# A nanobody against the bacterial protease Prp

The starting design is a 124-residue nanobody (VHH) set against an exposed strand and a nearby helix of Prp, a bacterial ribosomal-processing cysteine protease. Every structure and outcome here is a model's prediction, with no experimental test behind it.

Target sequence, possibly a single domain: MIKAEFYESDGFKKGFRVKGHAEYADKGHDIVCAAVSTAVSMAANIITDGFGIDAEVSAVDDEIDLNVKAPDEHSEAVLNILVAQLGMILEEFPDTIKITISEV

Starting binder sequence: QVQLQESGGGLVQTGGSLRLSCKASGRTSGIKETAWSRQAPGKQREFVASINRGGDITYYSGSVKGRFTVSRDNAKETVYLQMNDLKPEDSAVYYCAAYLRFTVIRPGDNADYWGRGTQVTVSS

Predicted starting complex, target first:
């Protein structure tokens, strides 16, 4: 199960923590893990490199974290699109991802 | 046309637990998201938690994160709110709301259908 936690402050998404493994196929070549990793990496790169937004990004063990210092409409849009993309993966591969969004 | 009926409210001591239910009836196939909101006397209604039709995407307000859990049983057309570690400030009328669209942002006050509410009272 991949667990994707998204955080909001003052009505804007500001970051996420994505961790775990999808137990859909044999280990080491999980299609869902590859799709999620690609979507998460692209979202992070768009925020930091595409828009030049100040964010802390870390990837340690099986976890990737992103935290935007001063969220704006661009980082909000990218993070909303990431949530939507994870939802599309779930349509094809049910029960592989749990998405939780919380205010902090 | 959809009807929503909340149940499970009541009086509970601080630190206690309650489980609220929201049963949907009528033309329920169009519901994409269900949310819980609450309103204390003299205060504006506030968002509590929501869950999409698939049950894979949940949303929690900061005031209930880690204490409340939203879940659903599609066979019964029912959404649940498990409320643990209840505090006096959780006392309110709890409303169920249904949306005919899903969005990745927090559900707003523009729900397509509302329930009548159920009272939760948390005593010291």

Residues are numbered sequentially along each chain, not by an antibody scheme. The binder's CDR2 and adjoining framework run alongside the target's strand, with Asp56, Thr58 and Tyr60 making backbone hydrogen bonds to the target's Ile99, Ile101 and Glu103. From CDR3, Val104 rests on the target's helix at Asn80, Val83 and Ala84, and Arg106 forms a salt bridge with the target's Glu103.

Each design below is made from, and compared with, the working design, meaning the best so far.

## Design 1: Y59F

Q: What's Y59F, in CDR2, likely to do to binding?

A: Likely diminish it. The binder's Tyr59 lies against the target's Glu8 and Ile101 and hydrogen-bonds to Glu8. Phenylalanine, which lacks the hydroxyl, still touches Ile101 but loses Glu8, suggesting that the tyrosine's polar tip matters.

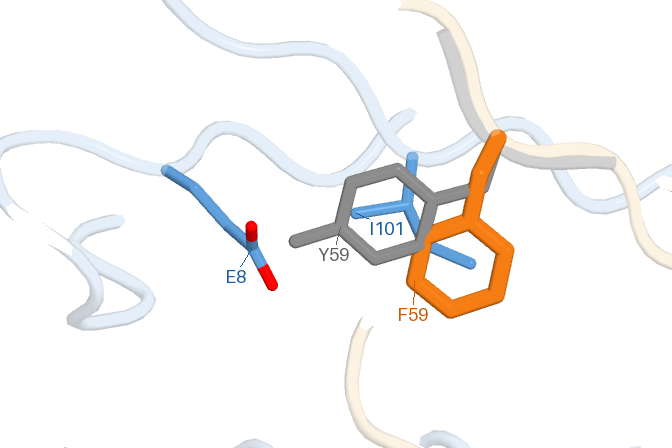
Y59F beside the target's Glu8 and Ile101, with the old side chain gray, the new one orange and target residues blue. Here and below, any dashes link polar atoms that lie close in one sampled model; a bond that most other predictions lack is treated as absent in the text.

## Design 2: I57L

Q: Does I57L, in CDR2, favour binding or disfavour it?

A: It is predicted to disfavour it strongly. The binder's Ile57 nestles against the target's Ile99, whereas the leucine version cannot be placed reliably on the target. Leucine is just as large and greasy, so shape may be the issue: isoleucine branches next to the backbone, which suits an extended strand.

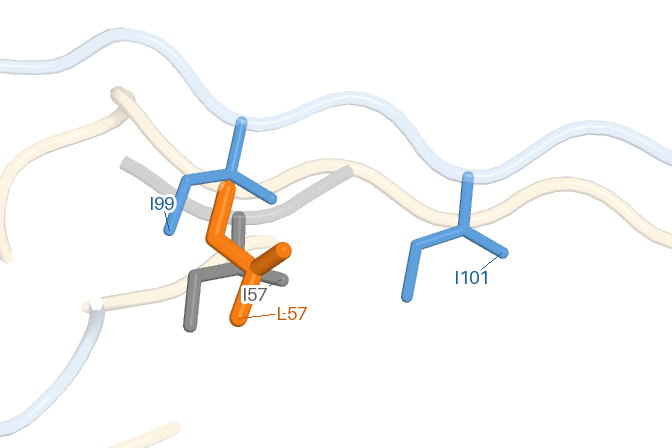
I57L with the target's Ile99 and Ile101.

## Design 3: Y59L

Q: Which direction does the predicted affinity for the target move with Y59L?

A: Sharply downward, and no dependable complex emerges. Leucine has neither a hydroxyl for the target's Glu8 nor a flat ring to lay on its Ile101. As phenylalanine costs less, the ring probably has value of its own.

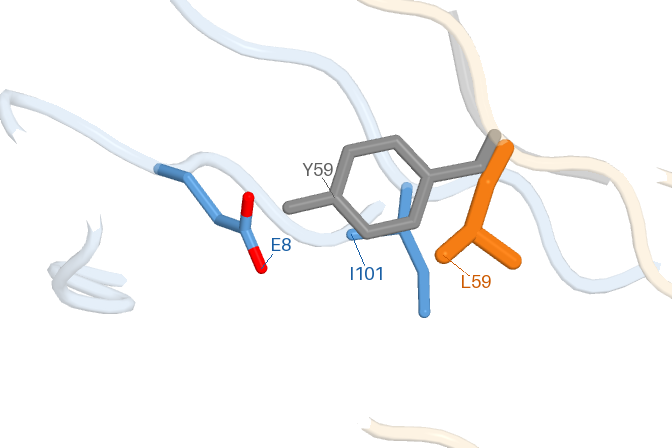
Y59L with the target's Glu8 and Ile101.

## Design 4: Y59V

Q: What's Y59V likely to do to binding?

A: Likely diminish it greatly, leaving the binder's position uncertain. Valine is comfortable in strands, but it is presumably too short to replace tyrosine against the target's Ile101, and it cannot hydrogen-bond to Glu8.

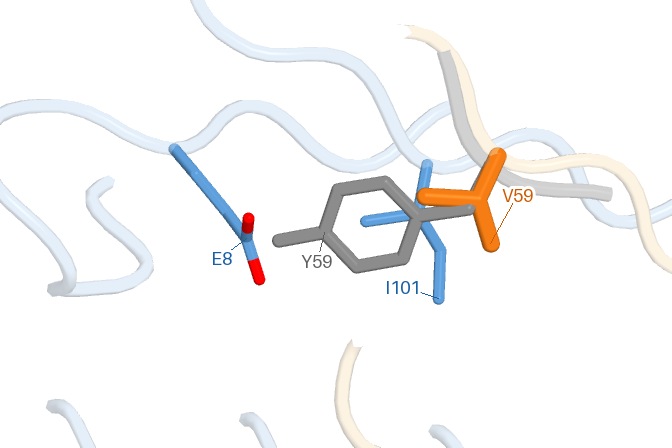
Y59V next to the target's Glu8 and Ile101.

## Design 5: Y59M

Q: Does Y59M favour binding or disfavour it?

A: It disfavours it heavily in the model, which finds no convincing fit. Methionine is long and flexible, yet reach alone does not seem to stand in for tyrosine's rigid ring and hydroxyl at the target's Ile101 and Glu8.

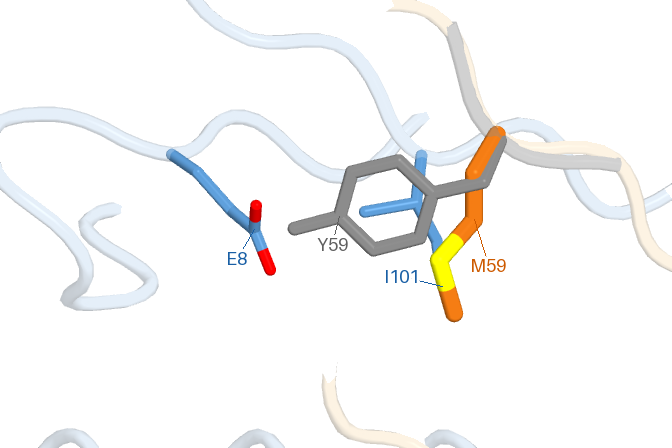
Y59M alongside the target's Glu8 and Ile101.

## Design 6: D56Q

Q: Which way is affinity expected to move with D56Q, in CDR2?

A: Far downward. The binder's Asp56 touches the target's Leu90, pairs its backbone with Ile99 and sits near the similarly charged Asp95. Neutral glutamine should relieve any repulsion, but it gives no trustworthy arrangement, so aspartate apparently supplies something that outweighs the awkward charge.

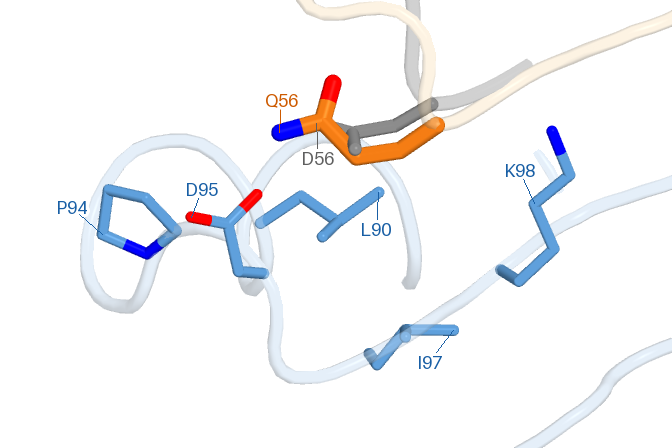
D56Q among the target's Leu90, Pro94, Asp95, Ile97 and Lys98.

## Design 7: D56I

Q: What's D56I likely to do to binding?

A: Likely weaken it severely. A hydrophobic side chain looks a natural partner for the target's Leu90, and this one also removes the charge near its Asp95. Even so, the binder no longer docks convincingly, a result the original contacts do not explain.

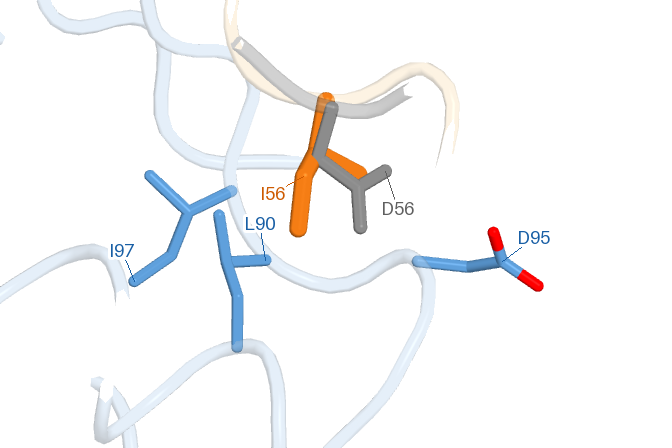
D56I with the target's Leu90, Asp95 and Ile97.

## Design 8: D56F

Q: Does D56F favour binding or disfavour it?

A: The prediction is strongly unfavourable, with no settled placement. A ring offers the target's Leu90 more surface than aspartate does, to no avail. Like glutamine and isoleucine, it may lack what this stretch of CDR2 needs to align with the target's Ile99.

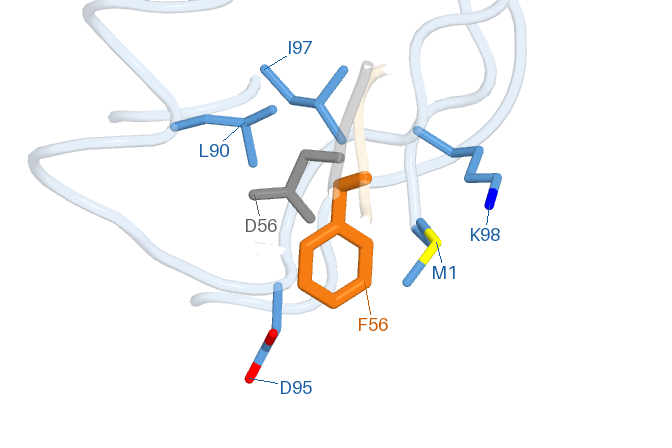
D56F amid the target's Met1, Leu90, Asp95, Ile97 and Lys98.

## Design 9: G55S

Q: Where does the computed affinity go with G55S, in CDR2?

A: Steeply downward. The backbone of the binder's Gly55 hydrogen-bonds to the target's Lys98. Serine could in principle do the same, but the complex becomes uncertain. Glycine allows backbone angles that other residues find costly, and the loop may depend on them.

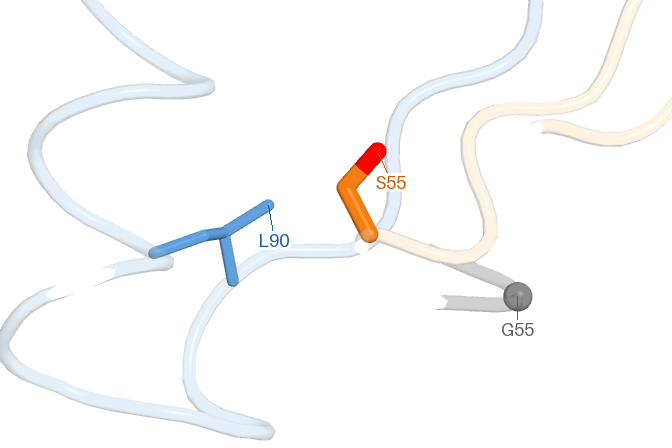
G55S laid onto the earlier design's pose, with the target's Leu90.

## Design 10: R106K

Q: What's R106K, in CDR3, likely to do to binding?

A: Likely enhance it. Lysine keeps the salt bridge that the binder's Arg106 makes with the target's Glu103. Its slimmer tip might sit more easily there, though the unchanged contact does not account for the gain. R106K is carried into the working design.

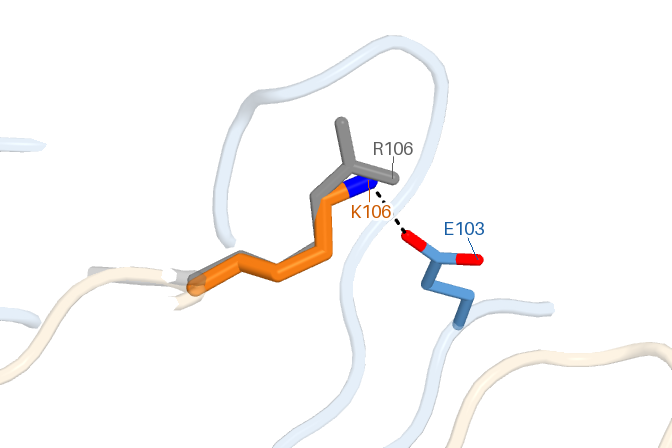
R106K beside the target's Glu103.

## Design 11: Y59V

Q: With Lys106 in the binder, does Y59V favour binding or disfavour it?

A: It is predicted to disfavour it greatly, again without a reliable complex. The change in CDR3 does not appear to make up for losing tyrosine's hold on the target's Glu8 and Ile101.

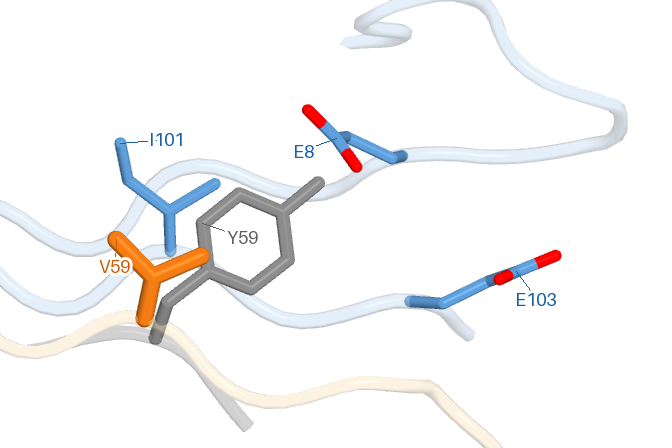
Y59V with the target's Glu8, Ile101 and Glu103.

## Design 12: K106G

Q: Which direction does the modelled affinity move with K106G?

A: A long way down, and the binder's placement becomes doubtful. Glycine has no side chain to pair with the target's Glu103 and may also loosen CDR3. Since arginine and lysine each form the salt bridge, positive charge is probably the useful feature.

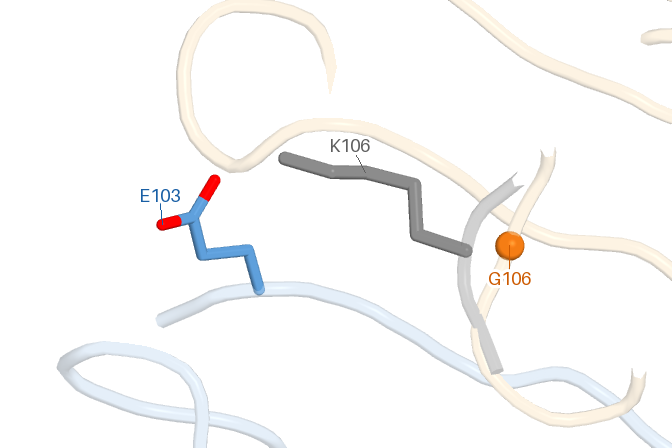
K106G next to the target's Glu103.

## Design 13: T58S

Q: What's T58S, in CDR2, likely to do to binding?

A: Likely next to nothing. The side chain of the binder's Thr58 hydrogen-bonds to the target's Thr100 and to the backbone of its Ile99. Serine loses these bonds but keeps the backbone pairing with Ile99 and Ile101, which therefore seems the more important part. The working design retains threonine.

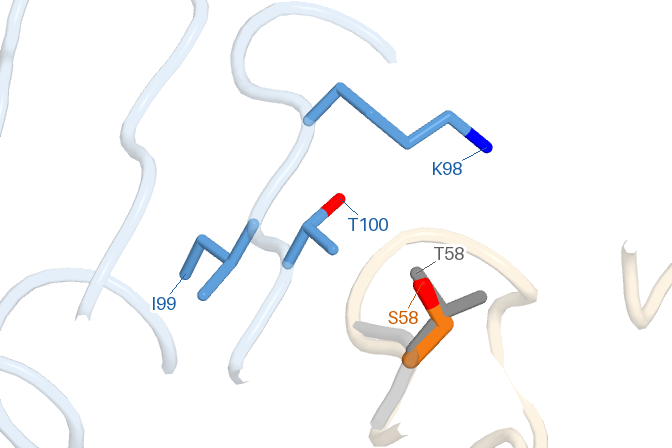
T58S along the target's Lys98, Ile99 and Thr100.

## Design 14: I57Y

Q: Does I57Y favour binding or disfavour it?

A: It is expected to disfavour it strongly, as no credible fit is found. Tyrosine puts a bulky, polar-tipped ring where isoleucine meets the target's Ile99. Together with the leucine result, this suggests a site particular about shape.

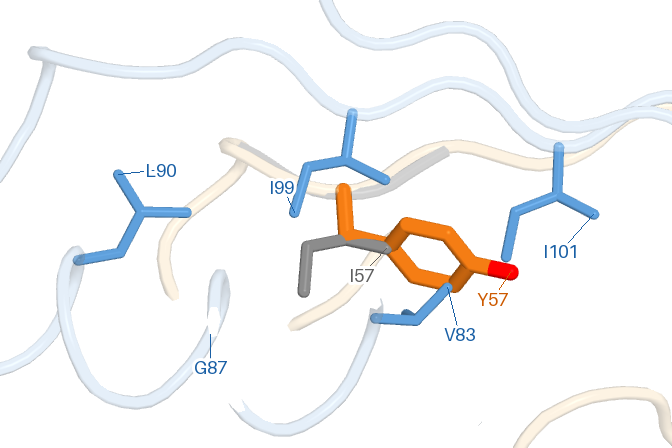
I57Y laid onto the earlier design's pose, with the target's Val83, Gly87, Leu90, Ile99 and Ile101.

## Design 15: D56S

Q: Which way does the predicted affinity move with D56S?

A: Sharply downward, with the docking unresolved. Serine is small and polar, so excess bulk cannot explain every loss at this position. Aspartate may help shape the loop for pairing with the target's Ile99, but its contacts with Leu90 and Asp95 leave the reason open.

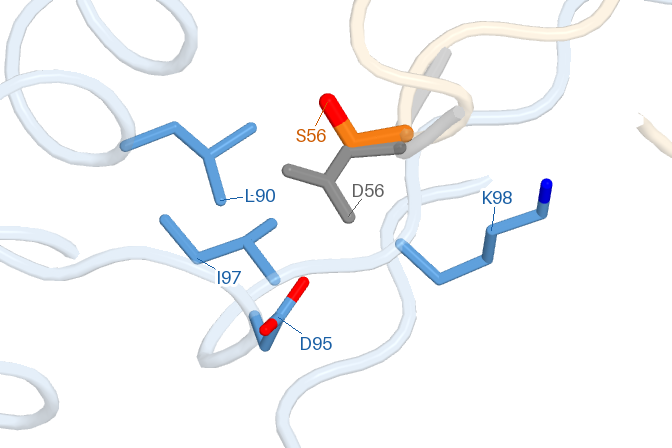
D56S with the target's Leu90, Asp95, Ile97 and Lys98.

## Design 16: I105T

Q: What's I105T, in CDR3, likely to do to binding?

A: Likely enhance it. Isoleucine and threonine alike only graze the target's Lys13, Glu76 and Asn80, so no new contact explains the gain. Threonine keeps the branched shape while adding a hydroxyl, which may better suit these polar neighbours. I105T joins R106K in the working design.

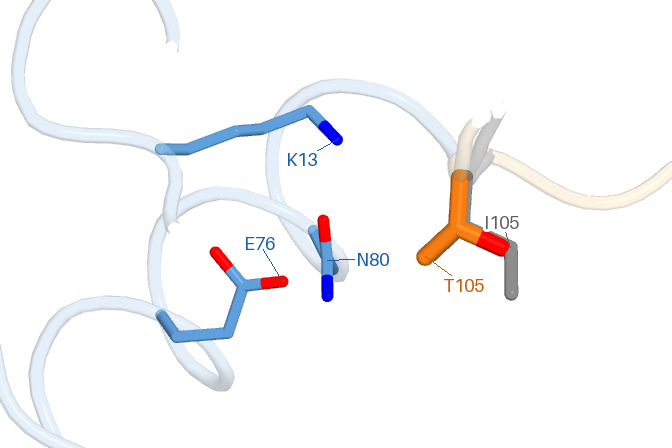
I105T near the target's Lys13, Glu76 and Asn80.

## Design 17: T34S

Q: Does T34S, in CDR1, favour binding or disfavour it?

A: Neither, the prediction suggests. The binder's residue 34 has no lasting contact with the target as threonine or as serine, so dropping a methyl group plausibly matters little. The working design keeps Thr34.

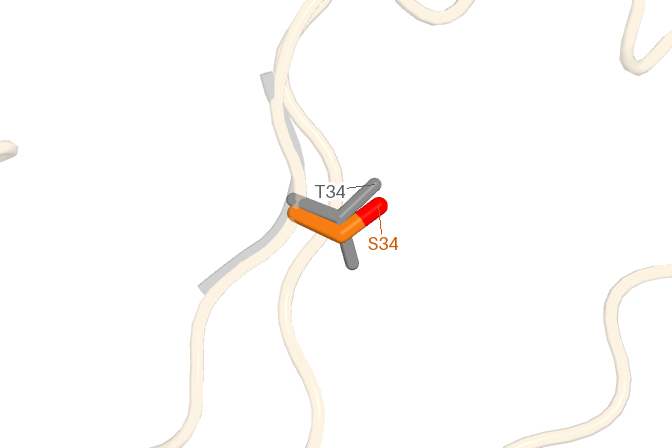
T34S, with no target residue close enough to be drawn.

## The final design

The best design overall carries the replacements R106K and I105T. It is predicted to bind far better than the starting design, although confidence in its modelled interface is only moderate.

Final binder sequence: QVQLQESGGGLVQTGGSLRLSCKASGRTSGIKETAWSRQAPGKQREFVASINRGGDITYYSGSVKGRFTVSRDNAKETVYLQMNDLKPEDSAVYYCAAYLRFTVTKPGDNADYWGRGTQVTVSS

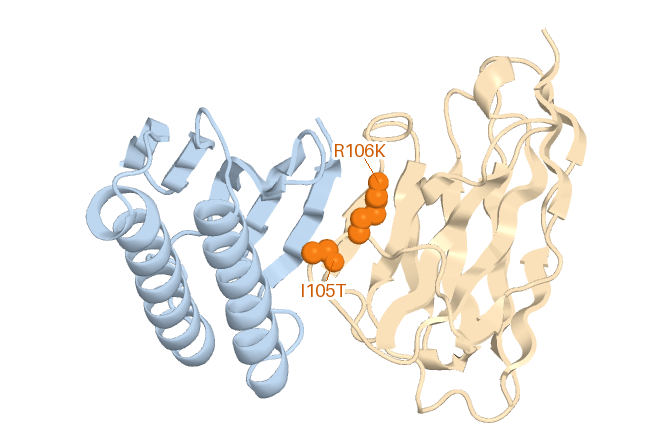
The whole final complex, with the target pale blue, the binder pale orange and the side chains that differ from the start as orange spheres.

## What this target wants from a binder

The predictions favour a binder that pairs its backbone with the target's strand from Ile99 to Glu103, through positions 56, 58 and 60. Along this stretch they prefer the binder's flexible Gly55, its Asp56 despite the nearby negative charge, and its branched Ile57 against the target's Ile99. Position 59 does best with tyrosine, offering a ring to the target's Ile101 and a hydroxyl to its Glu8. Position 58 accepts threonine or serine.

In CDR3, they favour a positive side chain at 106 for the target's Glu103, with lysine ahead of arginine, and polar threonine over isoleucine at 105. The binder's Tyr60, Gly62, Lys65 and Val104 also contact the target, but their preferences are unexplored.

The changes to avoid, by these predictions, are removing the ring or hydroxyl at 59, stripping the side chain from 106, and disturbing positions 55 to 57, where even conservative replacements are costly.